# Edits to a minibinder against a PepSY-like protein

The starting design is a helical minibinder of 92 residues. It lays its fourth helix across the strands and loops of the target, a beta-lactamase-inhibitor-like, PepSY-like protein from Leeuwenhoekiella, with helices 2 and 5 also in contact.

Target: MKTIALILMTAVLSLSSQAQEIPKNVQTNFEVHYPDAQEVQWEVTSKAYQVSFVEDQAQHTHWYSADGYLLKTQKSADASVLPEPVQQKIASTYEAYRIAQVTQQVAEGYVTYQLALAHAEAPALAVQVSHDGRILEKLPLETALSSRQSF

Starting design: DREEIIEALEEIKDNPYLASLLRELARRGRSDNARKRIRRVARLARKLAGSSDAEYIVVMLGSVLHAVKRGDDEEAERKLERAIERLEEIAQ

The predicted pose of the binder on its target:
């Protein structure tokens, strides 16, 4: 890797993306197990190697450890995948809102859902909900529309 | 015990990532309690491998193996127990 020479030649604005590489074992593990992934984009964060991609018309983000273990996923989903307690809680709590987007997250042994809620007149909302229907927090709307979060 | 894990691996071979993680976890089970929990994971993985929940199992097992790799046995055991609880909820 010739990162030092490149730093001297390209050190005007940003060097971090060119100085960092995704470990080969992480890349190989991803490519072997997700061979149909499209629009693959890698990012190195302080805690994980993040990849975003499209597969089966869904947007995905994965977070890998340096040893290649998949630690966290997010994927876009249809509202039909939501557990009934989630659907009931949203319908009762956010009357006249509709579920416009769903992102399923798996992390730390939990399944949660990030929902973008749309309304004809009121401002859109974003919430994170547990699989059993408990509203965990309100989210920035861009978080519910994006799966590229820091780990 | 070994028959149950072998049978599970045969049934999930169409998900090679899940199979590889289950196989690695089985090799690392040293105590009777760990082996019992790994067999339970194998049964749940069999049941769920053909569903949209297979990736969920991959993430849970990855988290356990990550803790094992760091040498954090207490965390690994806690994560494995949590994984079983969640998989049982999904499978019911």
């Amino acid at each position: 890797m010739k990162t030092i020479a490149l730093i001297l030649m390209t050190a005007v604005l940003s060097l971090s993306s060119q100085a960092q590489e995704i470990p080969k074992n992480v890349q190989t593990n991803f490519e072997v197990h997700y061979p149909d992934a499209q629009e693959v984009q890698w990012e190195v964060t302080s805690k994980a190697y993040q990849v975003s991609f499209v597969e089966d018309q869904a947007q995905h983000t994965h977070w890998y450890s340096a040893d290649g273990y998949l630690l966290k996923t997010q994927k876009s989903a249809d509202a039909s995948v939501l557990p009934e307690p989630v659907q009931q809680k949203i319908a009762s709590t956010y009357e006249a809102y509709r579920i416009a987007q769903v992102t399923q997250q798996v992390a730390e042994g939990y399944v949660t859902y990030q929902l973008a809620l749309a309304h004809a007149e009121a401002p859109a909302l974003a919430v994170q909900v547990s699989h059993d229907g408990r509203i965990l927090e309100k989210l920035p709307l861009e978080t519910a529309l994006s799966s590229r979060q820091s780990f | 015990d070994r028959e149950e894990i072998i049978e599970a691996l045969e049934e999930i071979k169409d998900n090679p990532y899940l199979a590889s993680l289950l196989r690695e976890l089985a090799r690392r089970g040293r105590s009777d309690n760990a082996r019992k929990r790994i067999r339970r994971v194998a049964r749940l993985a069999r049941k769920l491998a053909g569903s949209s929940d297979a990736e969920y199992i991959v993430v849970m097992l990855g988290s356990v193996l990550h803790a094992v790799k760091r040498g954090d046995d207490e965390e690994a055991e806690r994560k494995l127990e949590r994984a079983i609880e969640r998989l049982e909820e999904i499978a019911q």

On helix 4, Val59 rests against target Leu70, Leu71, Thr73 and Val106. Binder Leu21, Glu24, Leu65 and His66 gather around target Tyr69, while binder Tyr17 reaches a target helix at Asn29 and His33. All structures and binding effects here are computed, and would have to be confirmed by experiment. Each mutant is made from, and compared with, the current lead, which is initially the starting design.

1. Tyr17Met replaces a ring that touches target His33 and hydrogen-bonds to target Asn29 and the Leu70 backbone. Predicted binding is essentially unchanged, so the current lead stays. Methionine contacts only His33, which suggests that the tyrosine's hydrogen bonds are dispensable.

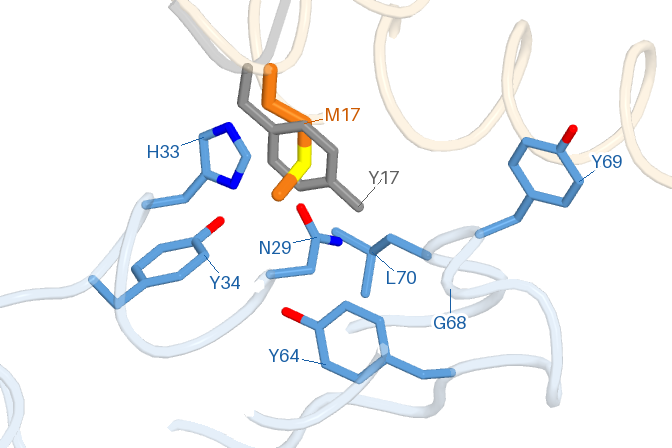
Tyr17Met near target Asn29, His33 and Leu70, with the old side chain gray, the new one orange and target residues blue. Throughout, dashed lines are the polar contacts of just the one model drawn; the text follows the consensus of the predictions, so the two can differ.

2. Arg82Tyr changes a helix 5 residue lying against target Tyr110. The calculation disfavors it. The new tyrosine hydrogen-bonds to Tyr110 and also reaches target Gly109, so the contacts do not explain the setback.

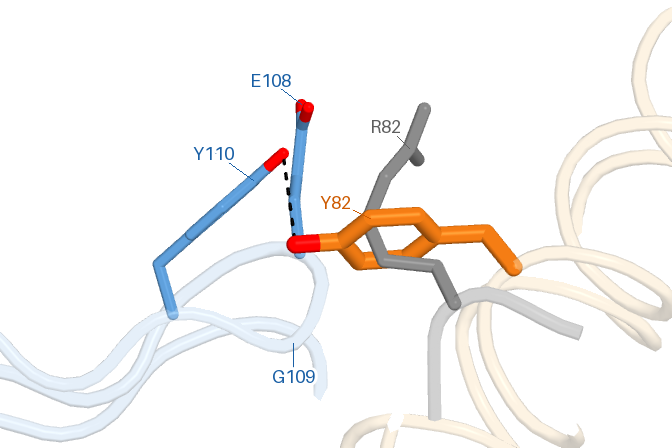
Arg82Tyr beside target Glu108, Gly109 and Tyr110.

3. Leu21Met alters a helix 2 contact with target Tyr69. It is predicted to impair binding severely. Methionine still touches that ring, so the cause is unclear; perhaps branched leucine supports the local packing better than a flexible chain.

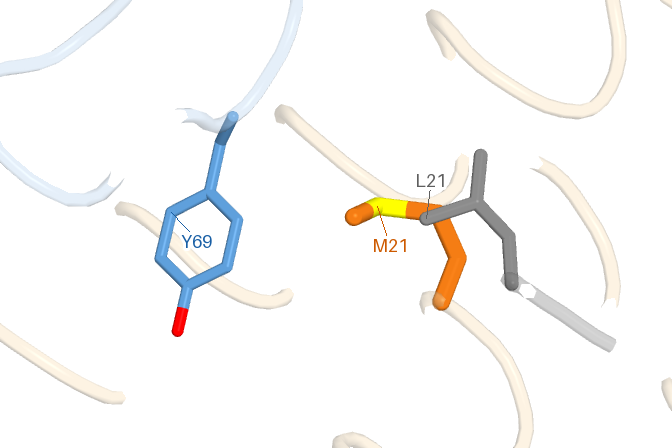
Leu21Met beside target Tyr69.

4. Tyr17Arg + Val59Asn changes both the ring at target His33 and the valine on target Leu70, Leu71, Thr73 and Val106. This mutant is strongly disfavored by the calculation, and no reliable binding arrangement emerges. Burying an amide on a largely nonpolar patch is a plausible cost, but the arginine may contribute too.

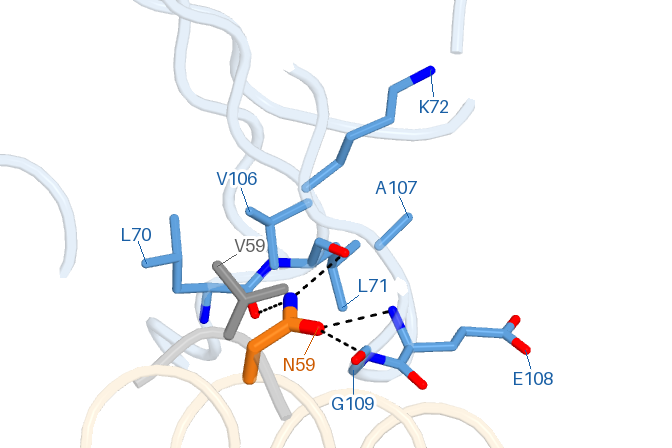
Val59Asn among target Leu70, Leu71 and Val106.

5. Tyr17Gln + Ser20Tyr replaces the same ring, along with a serine that has no persistent target contact. The pair is predicted to diminish binding. Gln17 touches only target His33, Tyr20 grazes target Tyr69, and binder Glu24 loses its hold on Tyr69. Since methionine was tolerated at position 17, the disturbance around Tyr69 may matter, though neither edit is tested alone.

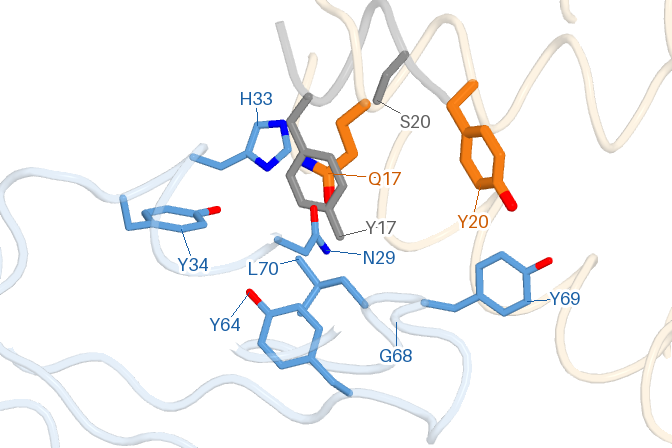
Tyr17Gln + Ser20Tyr with target Asn29, His33, Tyr69 and Leu70.

6. Lys69His edits a helix 4 residue that touches target Asp67. The calculation is indifferent, and the edit is not kept. Histidine meets both Asp67 and target Tyr69, while binder Tyr17 loses its bond to the target backbone. A lysine does not appear essential here.

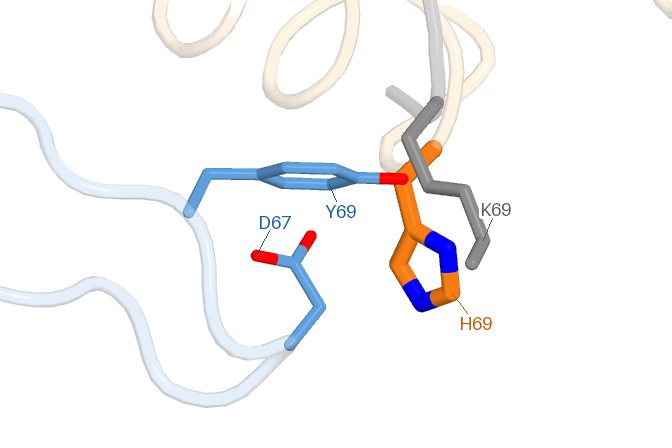
Binder Lys69His beside target Asp67 and Tyr69.

7. Gly62Ser adds a side chain where helix 4 only skims target Tyr69, Leu70 and Leu71. It is predicted to improve binding and becomes the current lead. Serine settles against Tyr69 and Leu70, probably filling a small gap. Elsewhere, binder Glu55 gains a salt bridge to target Lys75 and binder Lys69 reaches Tyr69, while binder Tyr17 and Leu21 give up contacts.

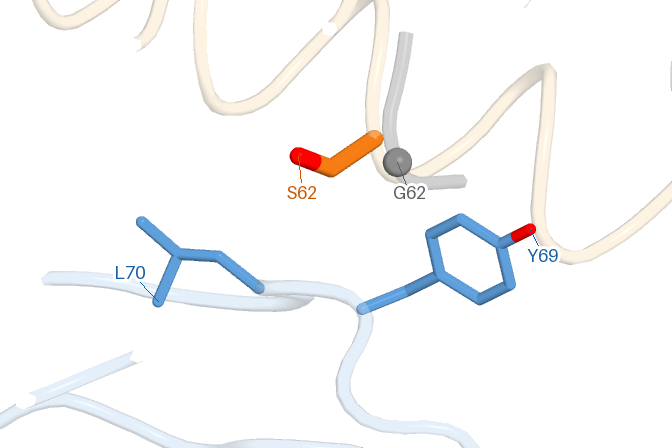
Gly62Ser next to target Tyr69 and Leu70.

8. Glu24Asp + Leu65Lys changes two residues that lie against target Tyr69, the glutamate also hydrogen-bonding to it. Predicted binding falls sharply, and the binder can no longer be placed with confidence. The shorter acid may fail to reach the tyrosine, and lysine puts a charge where there was nonpolar packing; either could be responsible.

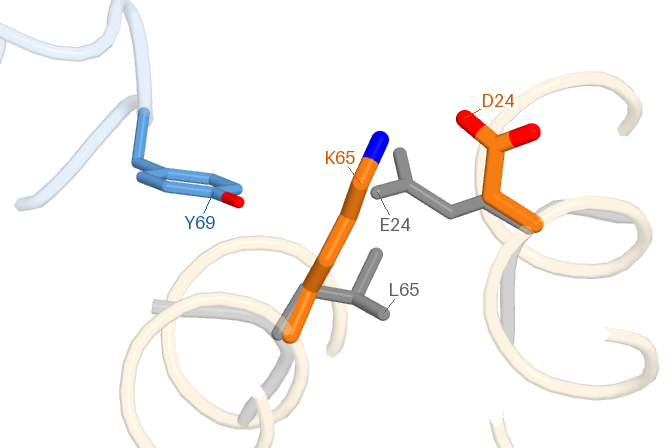
Glu24Asp + Leu65Lys around target Tyr69.

9. Tyr17Arg + Ser62Ala replaces the ring now contacting target Asn29, His33, Tyr34 and Leu70, and trims the serine on target Tyr69 and Leu70. The calculation heavily disfavors the pair and gives no dependable complex. Both mutants carrying Arg17 behave this way, which casts suspicion on arginine, but each also has a second edit in the interface.

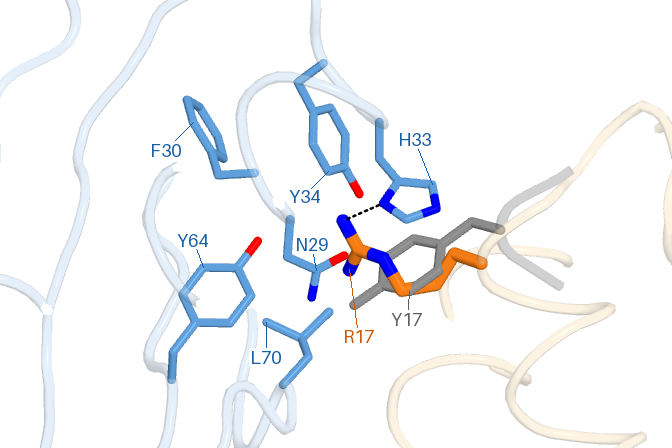
Tyr17Arg near target Asn29, His33, Tyr34 and Leu70.

10. His66Leu + Glu89Asp alters a histidine spanning target Ser65, Tyr69 and Leu71, and a glutamate that brushes target His131. Together they are predicted to diminish binding greatly. Leu66 retains only Tyr69, and Asp89 has no lasting partner. Losing the histidine's broad fit is a reasonable explanation, although the edits are not separated and other contacts shift as well.

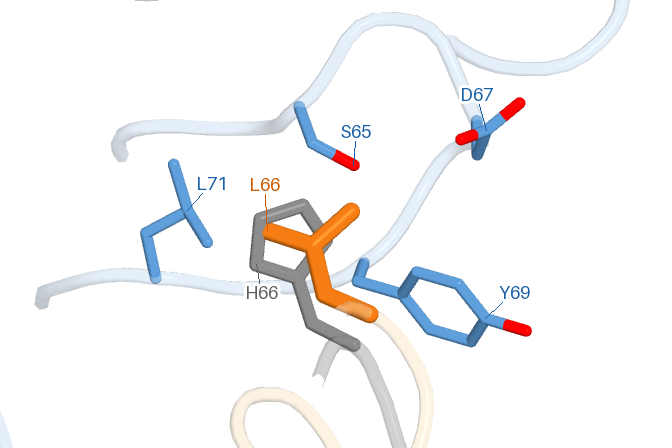
His66Leu with target Ser65, Asp67, Tyr69 and Leu71.

11. Val59Leu + Arg86His enlarges the valine on target Leu70, Thr73 and Val106, and replaces an arginine hydrogen-bonded to target His131. This is predicted to impair binding badly, leaving the binder's position uncertain. Leucine may be too bulky for the valine's seat, though an effect of His86 cannot be excluded.

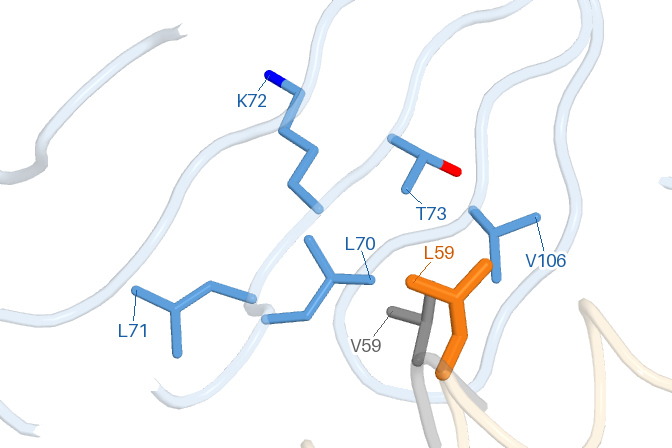
Val59Leu among target Leu70, Leu71, Thr73 and Val106.

12. Tyr17Phe + Arg86Leu removes the groups that hydrogen-bond to target Asn29 and His131, respectively. Computed binding holds about level, and the current lead is retained. Phe17 keeps the packing on target His33, Tyr34 and Leu70, while Leu86 meets target Gly109 and Tyr110. Arg86 thus seems replaceable, which points tentatively to Val59Leu as the trouble in the previous mutant.

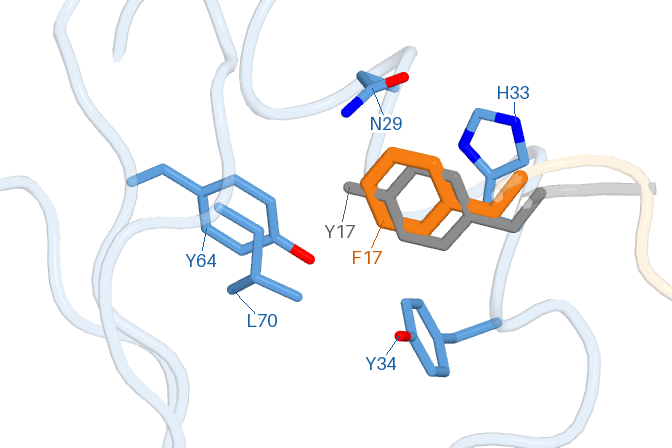
Tyr17Phe near target Asn29, His33, Tyr34 and Leu70.

13. Ile90Leu changes a helix 5 residue with no regular target partner. It makes no appreciable difference to predicted binding and is not carried forward. Leucine also stays clear of the target. The salt bridge from binder Glu55 to target Lys75 disappears, suggesting that it contributes little.

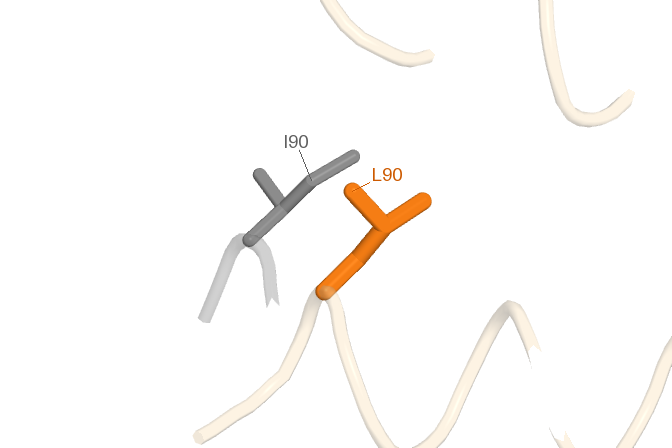
Ile90Leu, with no target residue near enough to draw.

14. Tyr17Glu + Arg82Phe replaces the ring on target His33, Tyr34 and Leu70, and an arginine that touches target Tyr110 and bonds to the Glu108 backbone. The pair is strongly disfavored by the calculation. Glu17 keeps His33 and hydrogen-bonds to Tyr34 but leaves Leu70; Phe82 lies on target Gly109 and Tyr110. A charge at 17 may be costly, and the result for Arg82Tyr suggests that a ring at 82 is too.

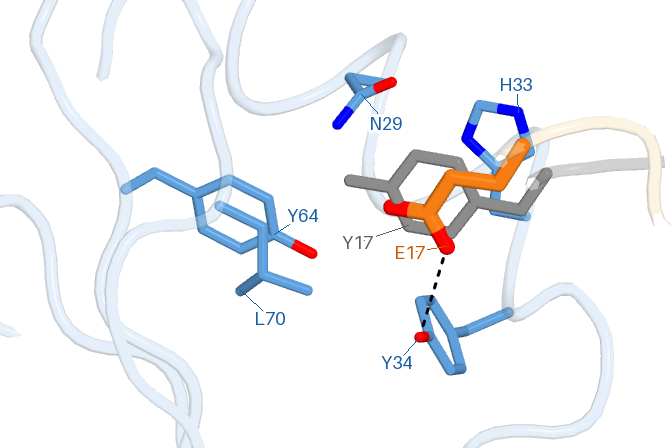
Tyr17Glu with target Asn29, His33, Tyr34 and Leu70.

15. Leu18Ile + Tyr56Glu changes a leucine without stable target contact, and a tyrosine that rests on target Val106 and Val111 and bonds to the Gly109 backbone. The combination is predicted to boost binding, and both edits enter the current lead. Glu56 still touches both valines, Ile18 stays out of the interface, and binder Glu55 trades its salt bridge for a hydrogen bond to target Thr73. These contacts do not clearly explain the gain, which could come from either edit.

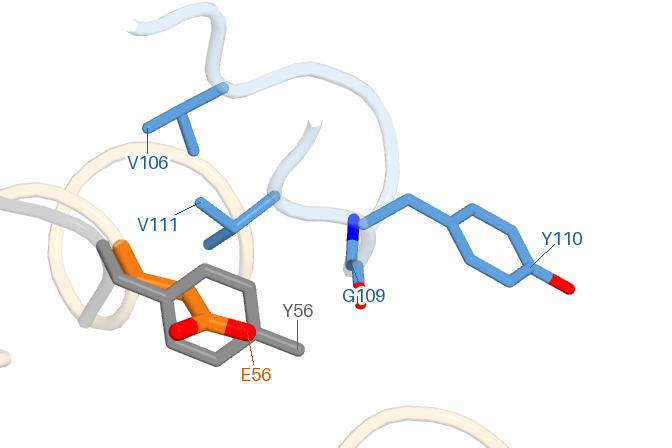
Tyr56Glu beside target Val106, Gly109 and Val111.

16. Glu55Tyr + Lys79Tyr replaces the glutamate bonded to target Thr73 and a lysine that just reaches target Glu108. This mutant is predicted to impair binding. Tyr55 lies against target Tyr34 and Thr73, and Tyr79 against Glu108. The added packing does not account for the result; the rings' bulk or the lost charge near Glu108 might.

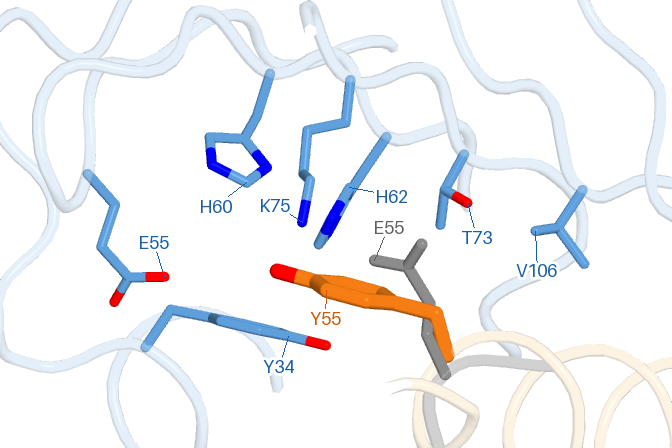
Binder Glu55Tyr near target Tyr34, His62, Thr73 and Lys75.

17. Glu55Val changes that same partner of target Thr73 on its own. The calculation shows no real preference, so glutamate stays. Valine touches Thr73 without a hydrogen bond, so losing that bond is unlikely to explain the previous result.

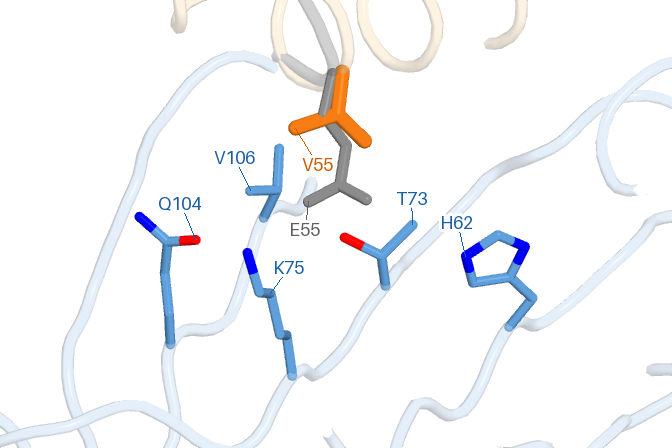
Binder Glu55Val near target His62, Thr73 and Lys75.

18. Val58Leu lengthens a helix 4 side chain in glancing contact with target Leu70. It is predicted to diminish binding markedly. Leucine only brushes Leu70 and target Tyr34, which offers little explanation; the extra volume may disturb how the helix sits.

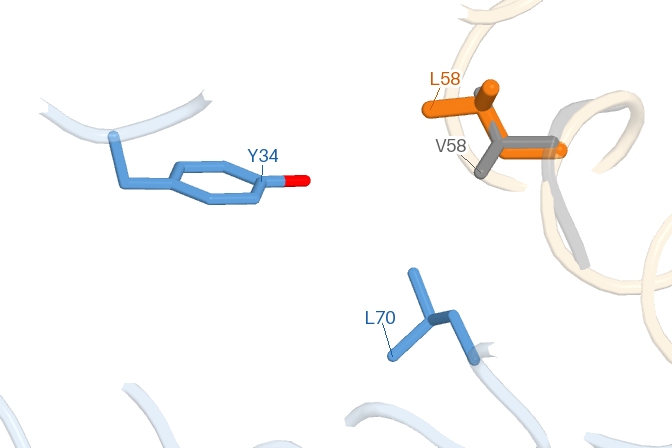
Val58Leu beside target Tyr34 and Leu70.

The best design is mutant 15, carrying Leu18Ile + Tyr56Glu + Gly62Ser. The calculation favors it over the start by a wide margin and models its interface with confidence.

Final design: DREEIIEALEEIKDNPYIASLLRELARRGRSDNARKRIRRVARLARKLAGSSDAEEIVVMLSSVLHAVKRGDDEEAERKLERAIERLEEIAQ

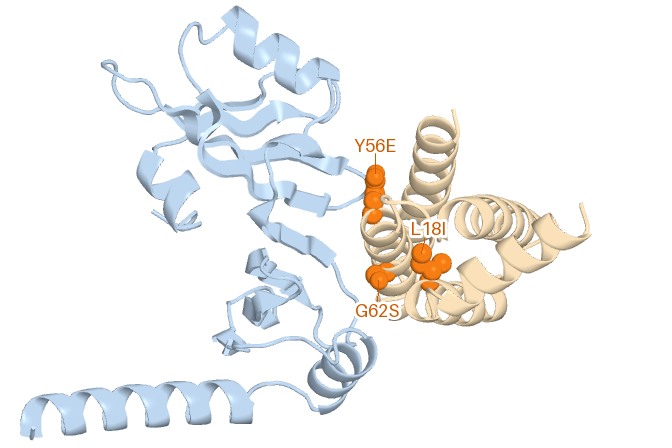
The final complex, with the target pale blue, the binder pale orange and side chains that differ from the start as orange spheres.

Against this target, the predictions favor a closely fitted helix over Tyr69, Leu70, Leu71 and Val106. On the binder, that means compact valines at 58 and 59, serine rather than glycine at 62, and retaining Leu21, Glu24, Leu65 and His66 near target Tyr69. Of these, only positions 21, 58 and 62 were tested singly.

At binder position 17, the predictions accept tyrosine, phenylalanine or methionine, suggesting that packing counts for more than the hydroxyl. They favor Glu56 together with Ile18, prefer arginine to an aromatic ring at 82, and allow some latitude at 55, 69, 86 and 90. They argue against methionine at 21 and leucine at 58 and, less certainly, against a larger or polar residue at 59 or a charge at 17 or 65.